Side-chain substitutions in a minibinder against a HIT domain-containing protein

The binder covered a surface made of a short strand, the loops around it and two neighboring helices, where charged side chains mingled with proline, leucine and tryptophan. This surface belonged to a HIT domain-containing protein from the Patescibacteria group.

Target sequence: MAVPTTTGTAFFFKKFNYNHFYMATKKYFNMANARVPEQLKQMEDLQKMKICPFCRKYFEKNHREPILREGKNWLVTKNDYPYEGSRVHMIINYKKHIDSVEKISPQSMIELFSHIRWIKKKFNIRGGAFLMRFGDIKYTGASITHLHAHLISGYKQKKDSESIKQKIGYKK

Starting binder, 64 residues: MRYRVNLYFSDPEISDDPGAFDLYDYKEFTDKKEAKKTYKKFKKYGEKMKKKGIPYRAYLRPLS

A model of the two together, with the target as the first chain:
């Protein structure tokens, strides 16, 4: 059950209408989930301009790391704002602007794992985590609504090592 | 204004997905003339590799 979050309401501000319409602004971000001040400022600026930085049109203008691999349905890049303590933090960005997993084509699902395998080999990852947040951003801990996956790897555990932390969702 | 010049190859010996294009090299410039020179060098090398059966993509893109 996907909520259509990618379609902005076509509102017309009618200055001369006795009933004013206040347009609901399409939300591309959850500001509470920004991890550093630079990220928050970027998210605020882009929200004001109504720009999704993960849409193909805007991706290379707004993402500082180069695209490392371009597939048919996904882009592979480093995260501009990696989780603290990670050795590797990759984004695998879906080319269509969707927020739900049921809209991923079956061919795209197969392709996704080719990119995971490629990253593992290229960055000599001995172990890691793969994570895709999806659906309503108020549930997910994601900063941005546009569907993407994370591939994250840290360092070999030693006595008193601290783990990499991330939001999976919210408690009641 | 900054510019990025990128060169990608689709090398089946390296890639699990032969339709994917992998970044081989990139450079950034503030001078558009220098970016264009690098773009021409990347295209020339890409065409050389294409003759060997390795598809390439080369781009010159403004960053802001």
């Amino acid at each position: 059950m996907a909520v259509p979050t990618t379609t902005g309401t076509a509102f017309f501000f009618k200055k001369f209408n006795y009933n004013h319409f206040y347009m609901a602004t399409k939300k591309y971000f959850n500001m509470a989930n920004a991890r550093v001040p630079e990220q928050l400022k970027q998210m605020e600026d882009l929200q004001k301009m109504k720009i999704c930085p993960f849409c193909r049109k805007y991706f290379e203008k707004n993402h500082r790391e180069p695209i490392l691999r371009e597939g048919k349905n996904w882009l592979v890049t480093k995260n501009d704002y990696p989780y603290e303590g990670s050795r590797v933090h990759m984004i695998i960005n879906y080319k269509k602007h969707i927020d739900s997993v049921e809209k991923i084509s079956p061919q795209s699902m197969i392709e996704l794992f080719s990119h995971i395998r490629w990253i593992k080999k290229k960055f000599n990852i001995r172990g890691g985590a793969f994570l895709m947040r999806f659906g309503d951003i108020k549930y997910t801990g994601a900063s941005i609504t546009h569907l993407h996956a994370h591939l994250i790897s840290g360092y070999k555990q030693k006595k008193d090592s601290e783990s990499i932390k991330q939001k999976i969702g919210y408690k009641k | 204004m900054r510019y990025r010049v990128n060169l990608y190859f689709s090398d089946p010996e390296i890639s699990d997905d032969p339709g994917a294009f992998d970044l081989y090299d990139y450079k950034e410039f503030t001078d558009k003339k220098e970016a264009k020179k690098t773009y021409k060098k990347f295209k020339k090398y890409g065409e050389k590799m294409k003759k060997k059966g390795i598809p390439y993509r080369a781009y010159l893109r403004p960053l802001s």

Every structure and binding outcome here came from prediction, and nothing was measured. Each variant was built on and compared with the incumbent, the best design up to that point. Substitutions always refer to the binder, and the partners they touched belong to the target.

The first variant was p.Ser15Ala/p.Gly19Ala/p.Phe21Lys. In a binder loop, Ser15 hydrogen-bonded to Arg69 and Gly19 grazed Glu70, while Phe21, in the second strand, paired its backbone with Glu70. The variant was predicted to bind worse. Lys21 kept the pairing and Ala19 the light touch, but Ala15, lacking a hydroxyl, lost Arg69, which may have been the cost.

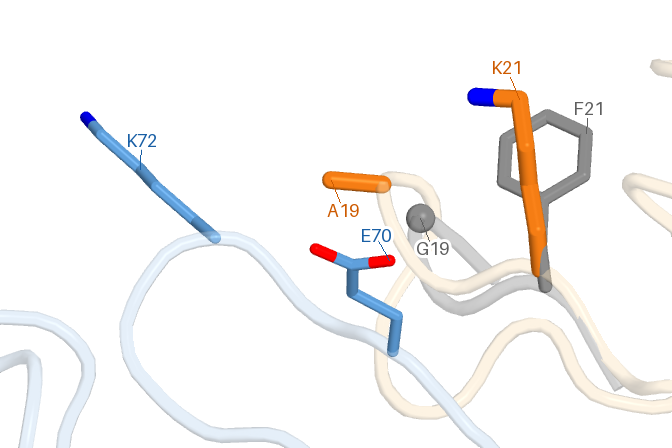
Close-up of p.Phe21Lys/p.Gly19Ala by target Glu70 and Lys72, with old side chains gray, new ones orange and target residues blue. In every panel, a dashed line is a polar contact in that particular model; the description keeps to bonds found in a majority of the models.

In p.Gly19Asp/p.Ser64Asn, the glycine near Glu70 changed along with the binder's last residue, which had no lasting contact. Predicted affinity was higher, and this became the incumbent. Asp19 brushed Glu70, Gly71 and Lys72, and Asn64 formed a backbone hydrogen bond with target Lys61. Either that terminal anchor or an acid near a lysine could have helped.

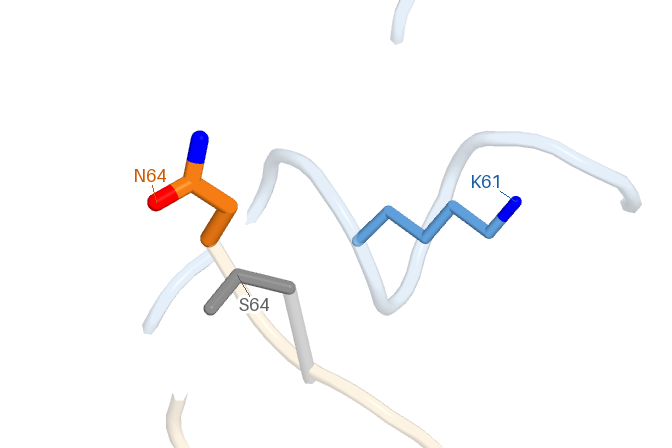
Close-up of p.Ser64Asn by target Lys61.

Next came p.Asp22Glu/p.Lys41Glu. Asp22, in the second strand, formed a salt bridge with Arg69 and rested against Trp118; helical Lys41 had no partner. Computed binding was about unchanged, so the incumbent stayed. Glu22 kept both partners and hydrogen-bonded to Trp118, and binder Asp16 bonded to Ser114, but binder Arg57 lost its salt bridge with Glu70. Gains and losses may have canceled.

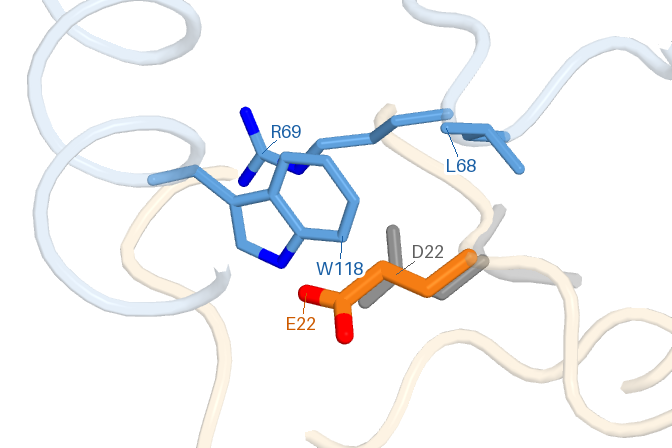
Close-up of p.Asp22Glu by target Leu68, Arg69 and Trp118.

The variant p.Ser15Tyr/p.Arg57Lys replaced a serine now only skimming Arg69 and the third-strand arginine bridged to Glu70. It was a poorer predicted binder. Tyr15 lay against Trp118, but Lys57 let go of Glu70 and binder Asp16 lost its bridge to Arg69. The aromatic contact apparently did not repay the lost charge pairs.

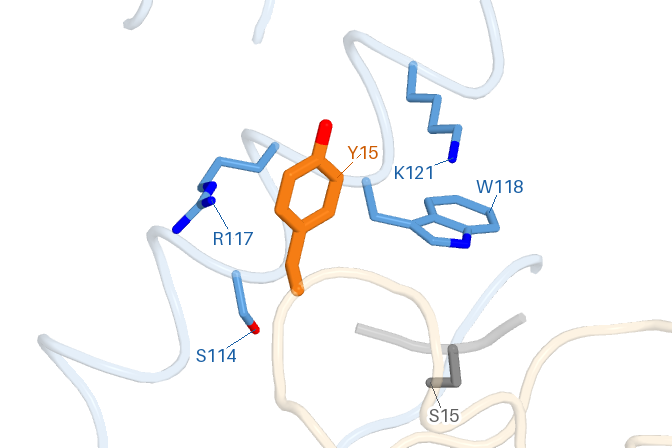
Close-up of p.Ser15Tyr by target Ser114, Arg117 and Trp118, with the old binder laid onto the new pose.

Before p.Tyr26Arg/p.Leu63Ile/p.Asn64Ser, second-strand Tyr26 leaned on Pro66, Leu63 grazed Glu60 and Lys61, and Asn64 bonded to the Lys61 backbone. Computed binding went down sharply. Arg26 still met Pro66 and bonded to the backbone of target Arg64, and Ile63 changed little. However, Ser64 lost the terminal bond and binder Arg4 came off Pro66, suggesting that this end of the interface had loosened.

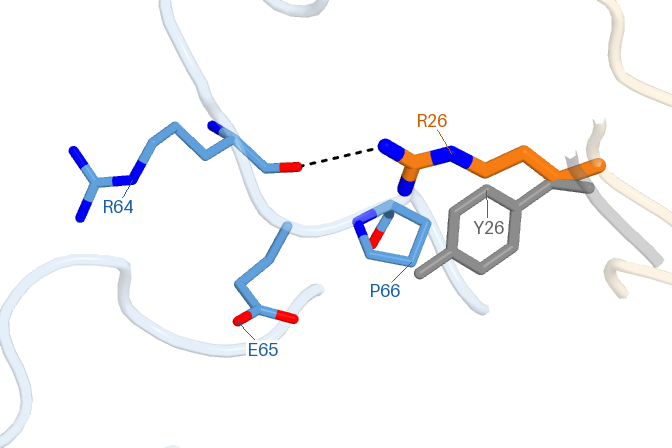
Close-up of p.Tyr26Arg by target Arg64, Glu65 and Pro66.

Two acids were replaced in p.Asp16Gly/p.Asp22Ala. Both formed salt bridges with Arg69, and Asp22 also touched Trp118. Predicted affinity was far lower. Gly16 had no partner, Ala22 only brushed Leu68 and Arg69, and binder Ala20 slipped off Arg69. Leaving that arginine without its countercharges was the likely cause.

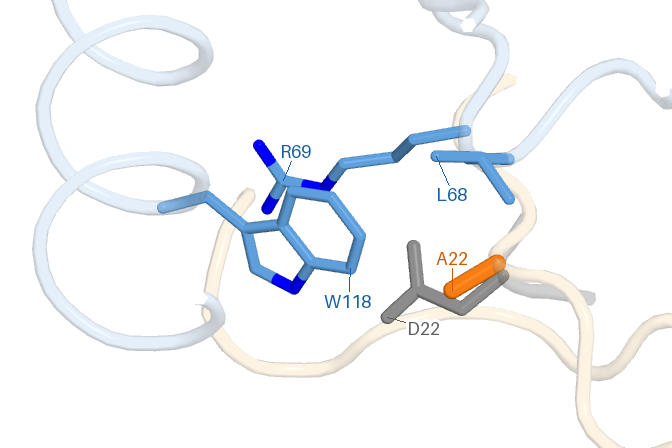
Close-up of p.Asp22Ala by target Leu68, Arg69 and Trp118.

With p.Arg4Lys/p.Phe21Tyr/p.Asn64Asp, the changes fell on first-strand Arg4, which bonded to the target Arg64 backbone and lay against Pro66, and on the residues paired with Glu70 and Lys61. The variant was predicted to bind much worse. Tyr21 preserved its pairing, but Lys4 and Asp64 made only glancing contacts. Lysine retains arginine's charge without its flat, hydrogen-bonding guanidinium group, which may have mattered here.

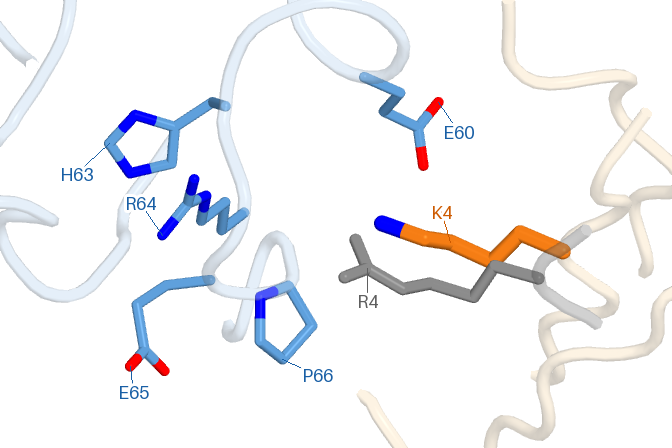
Close-up of p.Arg4Lys by target Glu60, Arg64 and Pro66.

In p.Ser15Asn/p.Asp22Glu/p.Asp25Glu, the outgoing Ser15 skimmed Arg69, Asp22 engaged Arg69 and Trp118, and second-strand Asp25 had no partner. This was a better predicted binder and became the incumbent. Asn15 hydrogen-bonded to Arg69, while the longer Glu22 bonded to Trp118 and bridged to Lys122. Glu25 stayed free, and binder Asp16 gained Ser114. This wider polar network probably outweighed the loss of binder Arg57's salt bridge and Asn64's backbone pairing. Since Glu22 had appeared earlier without a gain, it could not be credited alone.

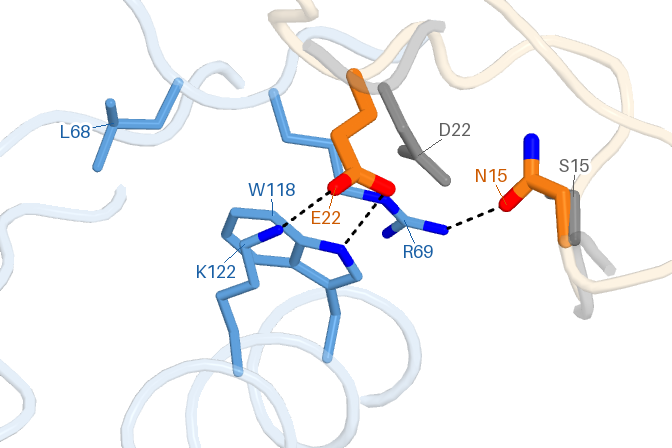
Close-up of p.Asp22Glu/p.Ser15Asn by target Arg69, Trp118 and Lys122.

The variant p.Asp19Phe/p.Ala20Ile/p.Leu23Pro altered Asp19 near Lys72, loop residue Ala20 against Arg69, and second-strand Leu23, which touched Pro66 and Leu68 and paired with the Leu68 backbone. Computed binding fell steeply, and the binder could not be reliably placed. Proline lacks the amide hydrogen used in strand pairing, and the bulkier loop residues may also have crowded the target.

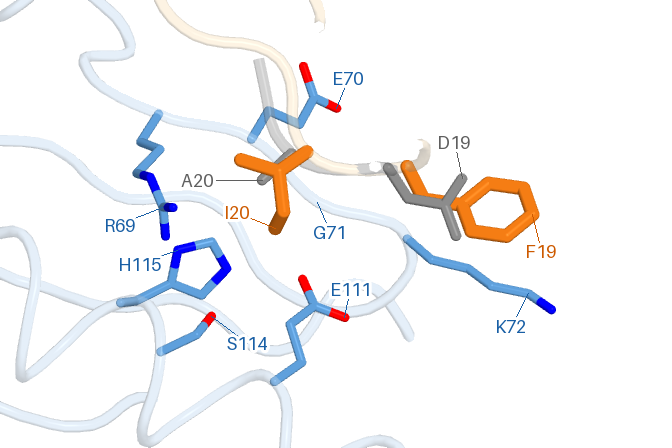
Close-up of p.Ala20Ile/p.Asp19Phe by target Arg69, Glu70 and Lys72.

Next, p.Asp19Asn/p.Phe21Ser changed the acid that brushed Glu70 through Lys72 and the phenylalanine paired with Glu70. Together they were expected to hurt binding greatly. Ser21 kept the pairing and Asn19 lost only a faint touch on Lys72. Binder Arg57 regained Glu70, though it also neared the like-charged Arg56. These contacts did not explain so large a drop.

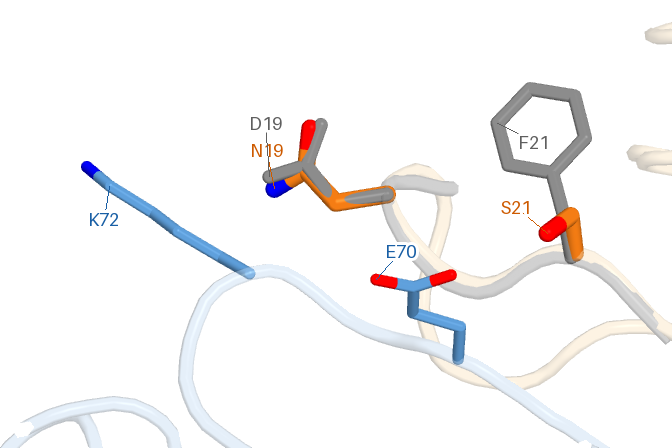
Close-up of p.Phe21Ser/p.Asp19Asn by target Glu70 and Lys72.

In p.Arg4Tyr/p.Asp16Ser/p.Tyr26Lys, the outgoing Arg4 and Tyr26 both lay against Pro66, with Arg4 also bonded to the target backbone, while Asp16 held Arg69 and Ser114. The result was a far poorer predicted binder with no dependable binding position. Disturbing two separate anchoring regions at once may have been too much.

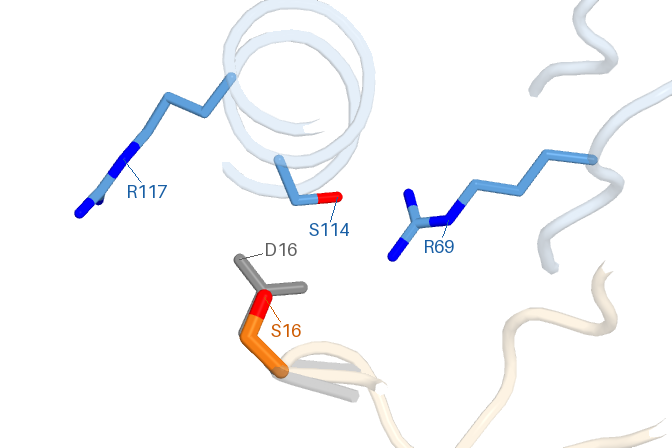
Close-up of p.Asp16Ser by target Arg69, Ser114 and Arg117.

The pair p.Glu22Tyr/p.Asn64Asp replaced the glutamate linking Trp118 and Lys122 and the asparagine bonded to target Lys61. Predicted affinity was much lower. Tyr22 rested on Arg69 and Trp118 without the former hydrogen bond or salt bridge, and Asp64 merely grazed Lys61. Packing alone seemed a weak replacement for these polar links.

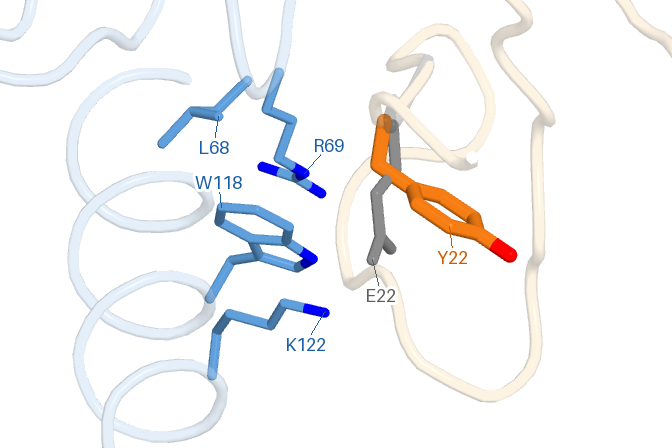
Close-up of p.Glu22Tyr by target Arg69, Trp118 and Lys122.

Larger side chains entered with p.Ala20Lys/p.Leu23Phe, where Ala20 had sat against Arg69 and Leu23 against Pro66 and Leu68. The variant was predicted to bind far worse, and its placement was uncertain. Lysine may have been repelled by Arg69, or either residue may have been too big for its site.

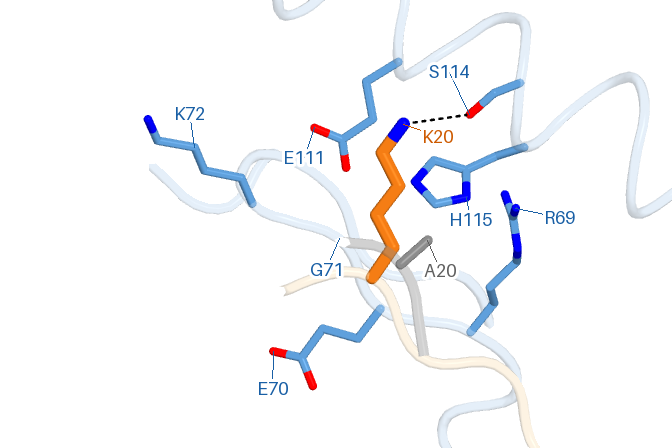
Close-up of p.Ala20Lys by target Arg69, Glu70 and His115.

In p.Asn6Leu/p.Lys41Glu, first-strand Asn6 had lightly touched Glu60, and Lys41 had no partner. Computed binding went up, giving a new incumbent. Leu6 brushed Pro66 as well as Glu60, while Glu41 made no contact. A nonpolar side chain plausibly suited the proline ring, but the contact was faint and the substitutions were not tested separately.

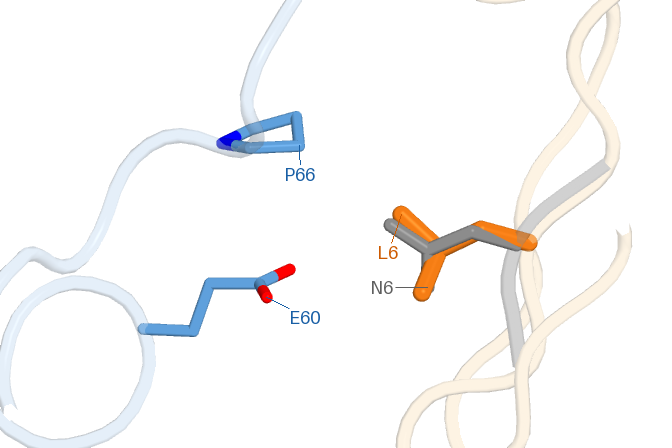
Close-up of p.Asn6Leu by target Glu60 and Pro66.

Then p.Arg4Asn/p.Ala20Asn/p.Pro62Leu changed the arginine holding target Arg64 and Pro66, the alanine against Arg69, and a third-strand proline grazing Lys61. Predicted affinity dropped a long way. Asn4 lost its partners, while Asn20 and Leu62 kept theirs. Binder Glu22 picked up Arg69, but Asp16 lost Arg69, Ser114 and Arg117. The shorter residue at position 4 and a displaced loop were both plausible causes.

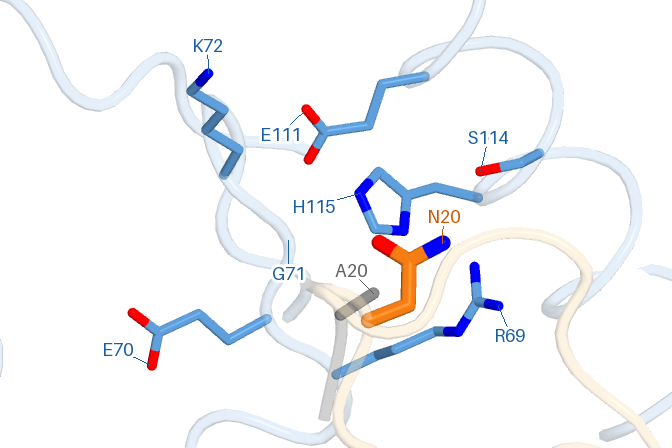
Close-up of p.Ala20Asn by target Arg69, Glu70 and Ser114, with the old binder laid onto the new pose.

The variant p.Asp31Ser/p.Tyr56Ala changed a loop residue and a third-strand residue, neither in lasting contact with the target. It was predicted to bind about equally well and was not kept. The new residues also stayed clear. Binder Asn64 gained bonds to Lys61 and Asn62 while Asp16 lost its bridge to Arg117, perhaps an even trade.

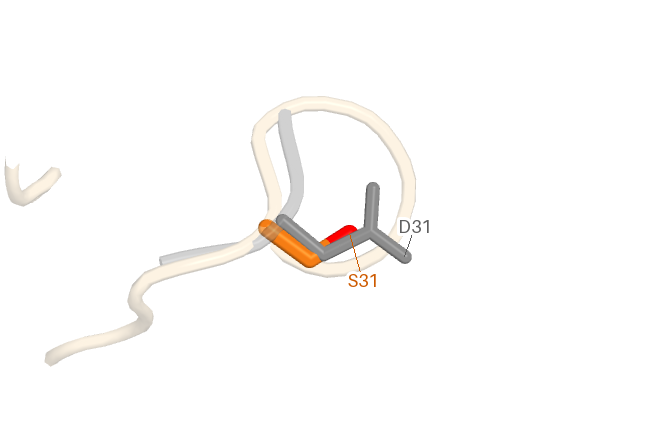
Close-up of p.Asp31Ser, with no target residue near enough to be drawn.

In p.Glu13Lys/p.Asp31Ser/p.Tyr56Ala, the same pair was joined by a charge reversal at Glu13, another loop residue without a partner. This combination was expected to help binding and became the incumbent. None of the new residues engaged the target, but binder Leu63 settled against Lys61, and Asn64 again bonded to Lys61 and Asn62. Comparison with the previous variant pointed to Lys13, at least alongside the other two, presumably acting indirectly through charge or loop shape.

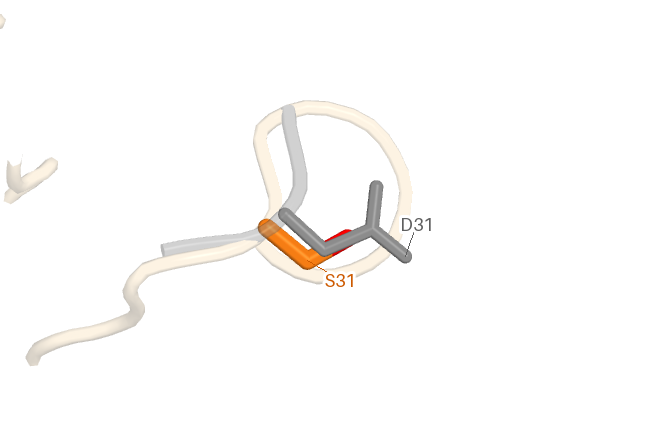
Close-up of p.Asp31Ser, which has no target residue close enough to show.

That variant was the best overall, a far better predicted binder than the start, with a confidently modelled interface. It carried p.Asn6Leu/p.Glu13Lys/p.Ser15Asn/p.Gly19Asp/p.Asp22Glu/p.Asp25Glu/p.Asp31Ser/p.Lys41Glu/p.Tyr56Ala/p.Ser64Asn.

Final binder: MRYRVLLYFSDPKINDDPDAFELYEYKEFTSKKEAKKTYKEFKKYGEKMKKKGIPARAYLRPLN

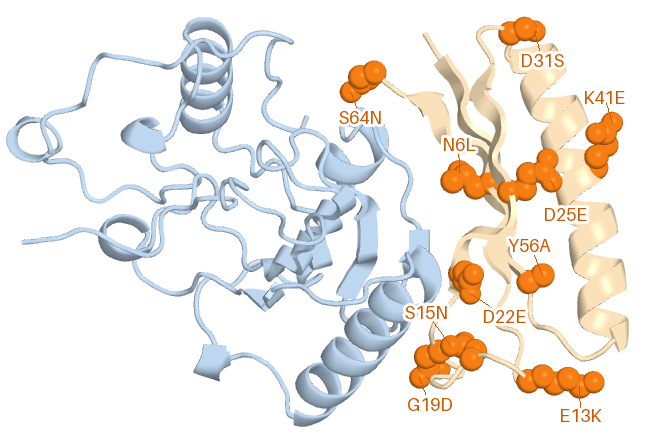
The whole final complex, with the target pale blue, the binder pale orange and side chains that differ from the start as orange spheres.

For this target, the predictions favored a binder strand paired with Leu68 and Glu70 through the backbones of Leu23 and Phe21. Around target Pro66 they favored Arg4, Leu23 and Tyr26, possibly aided by Leu6, with binder Tyr8 holding the neighboring Ile67. Target Arg69 was best served by a compact hydrogen-bonding residue at position 15, an acid at 16 and a small alanine at 20. Glutamate at 22 reached Trp118 and Lys122, and aspartate at 19 sat near Lys72. Toward the binder's end, Arg61 bridged to target Glu60, and Leu63 and Asn64 held target Lys61.

The predictions disfavored variants that removed the acids at 16, 19 or 22, enlarged Ala20, put proline or phenylalanine at 23, or replaced Arg4, Phe21, Tyr26 or Asn64. Because these substitutions came in groups, each preference remained an inference.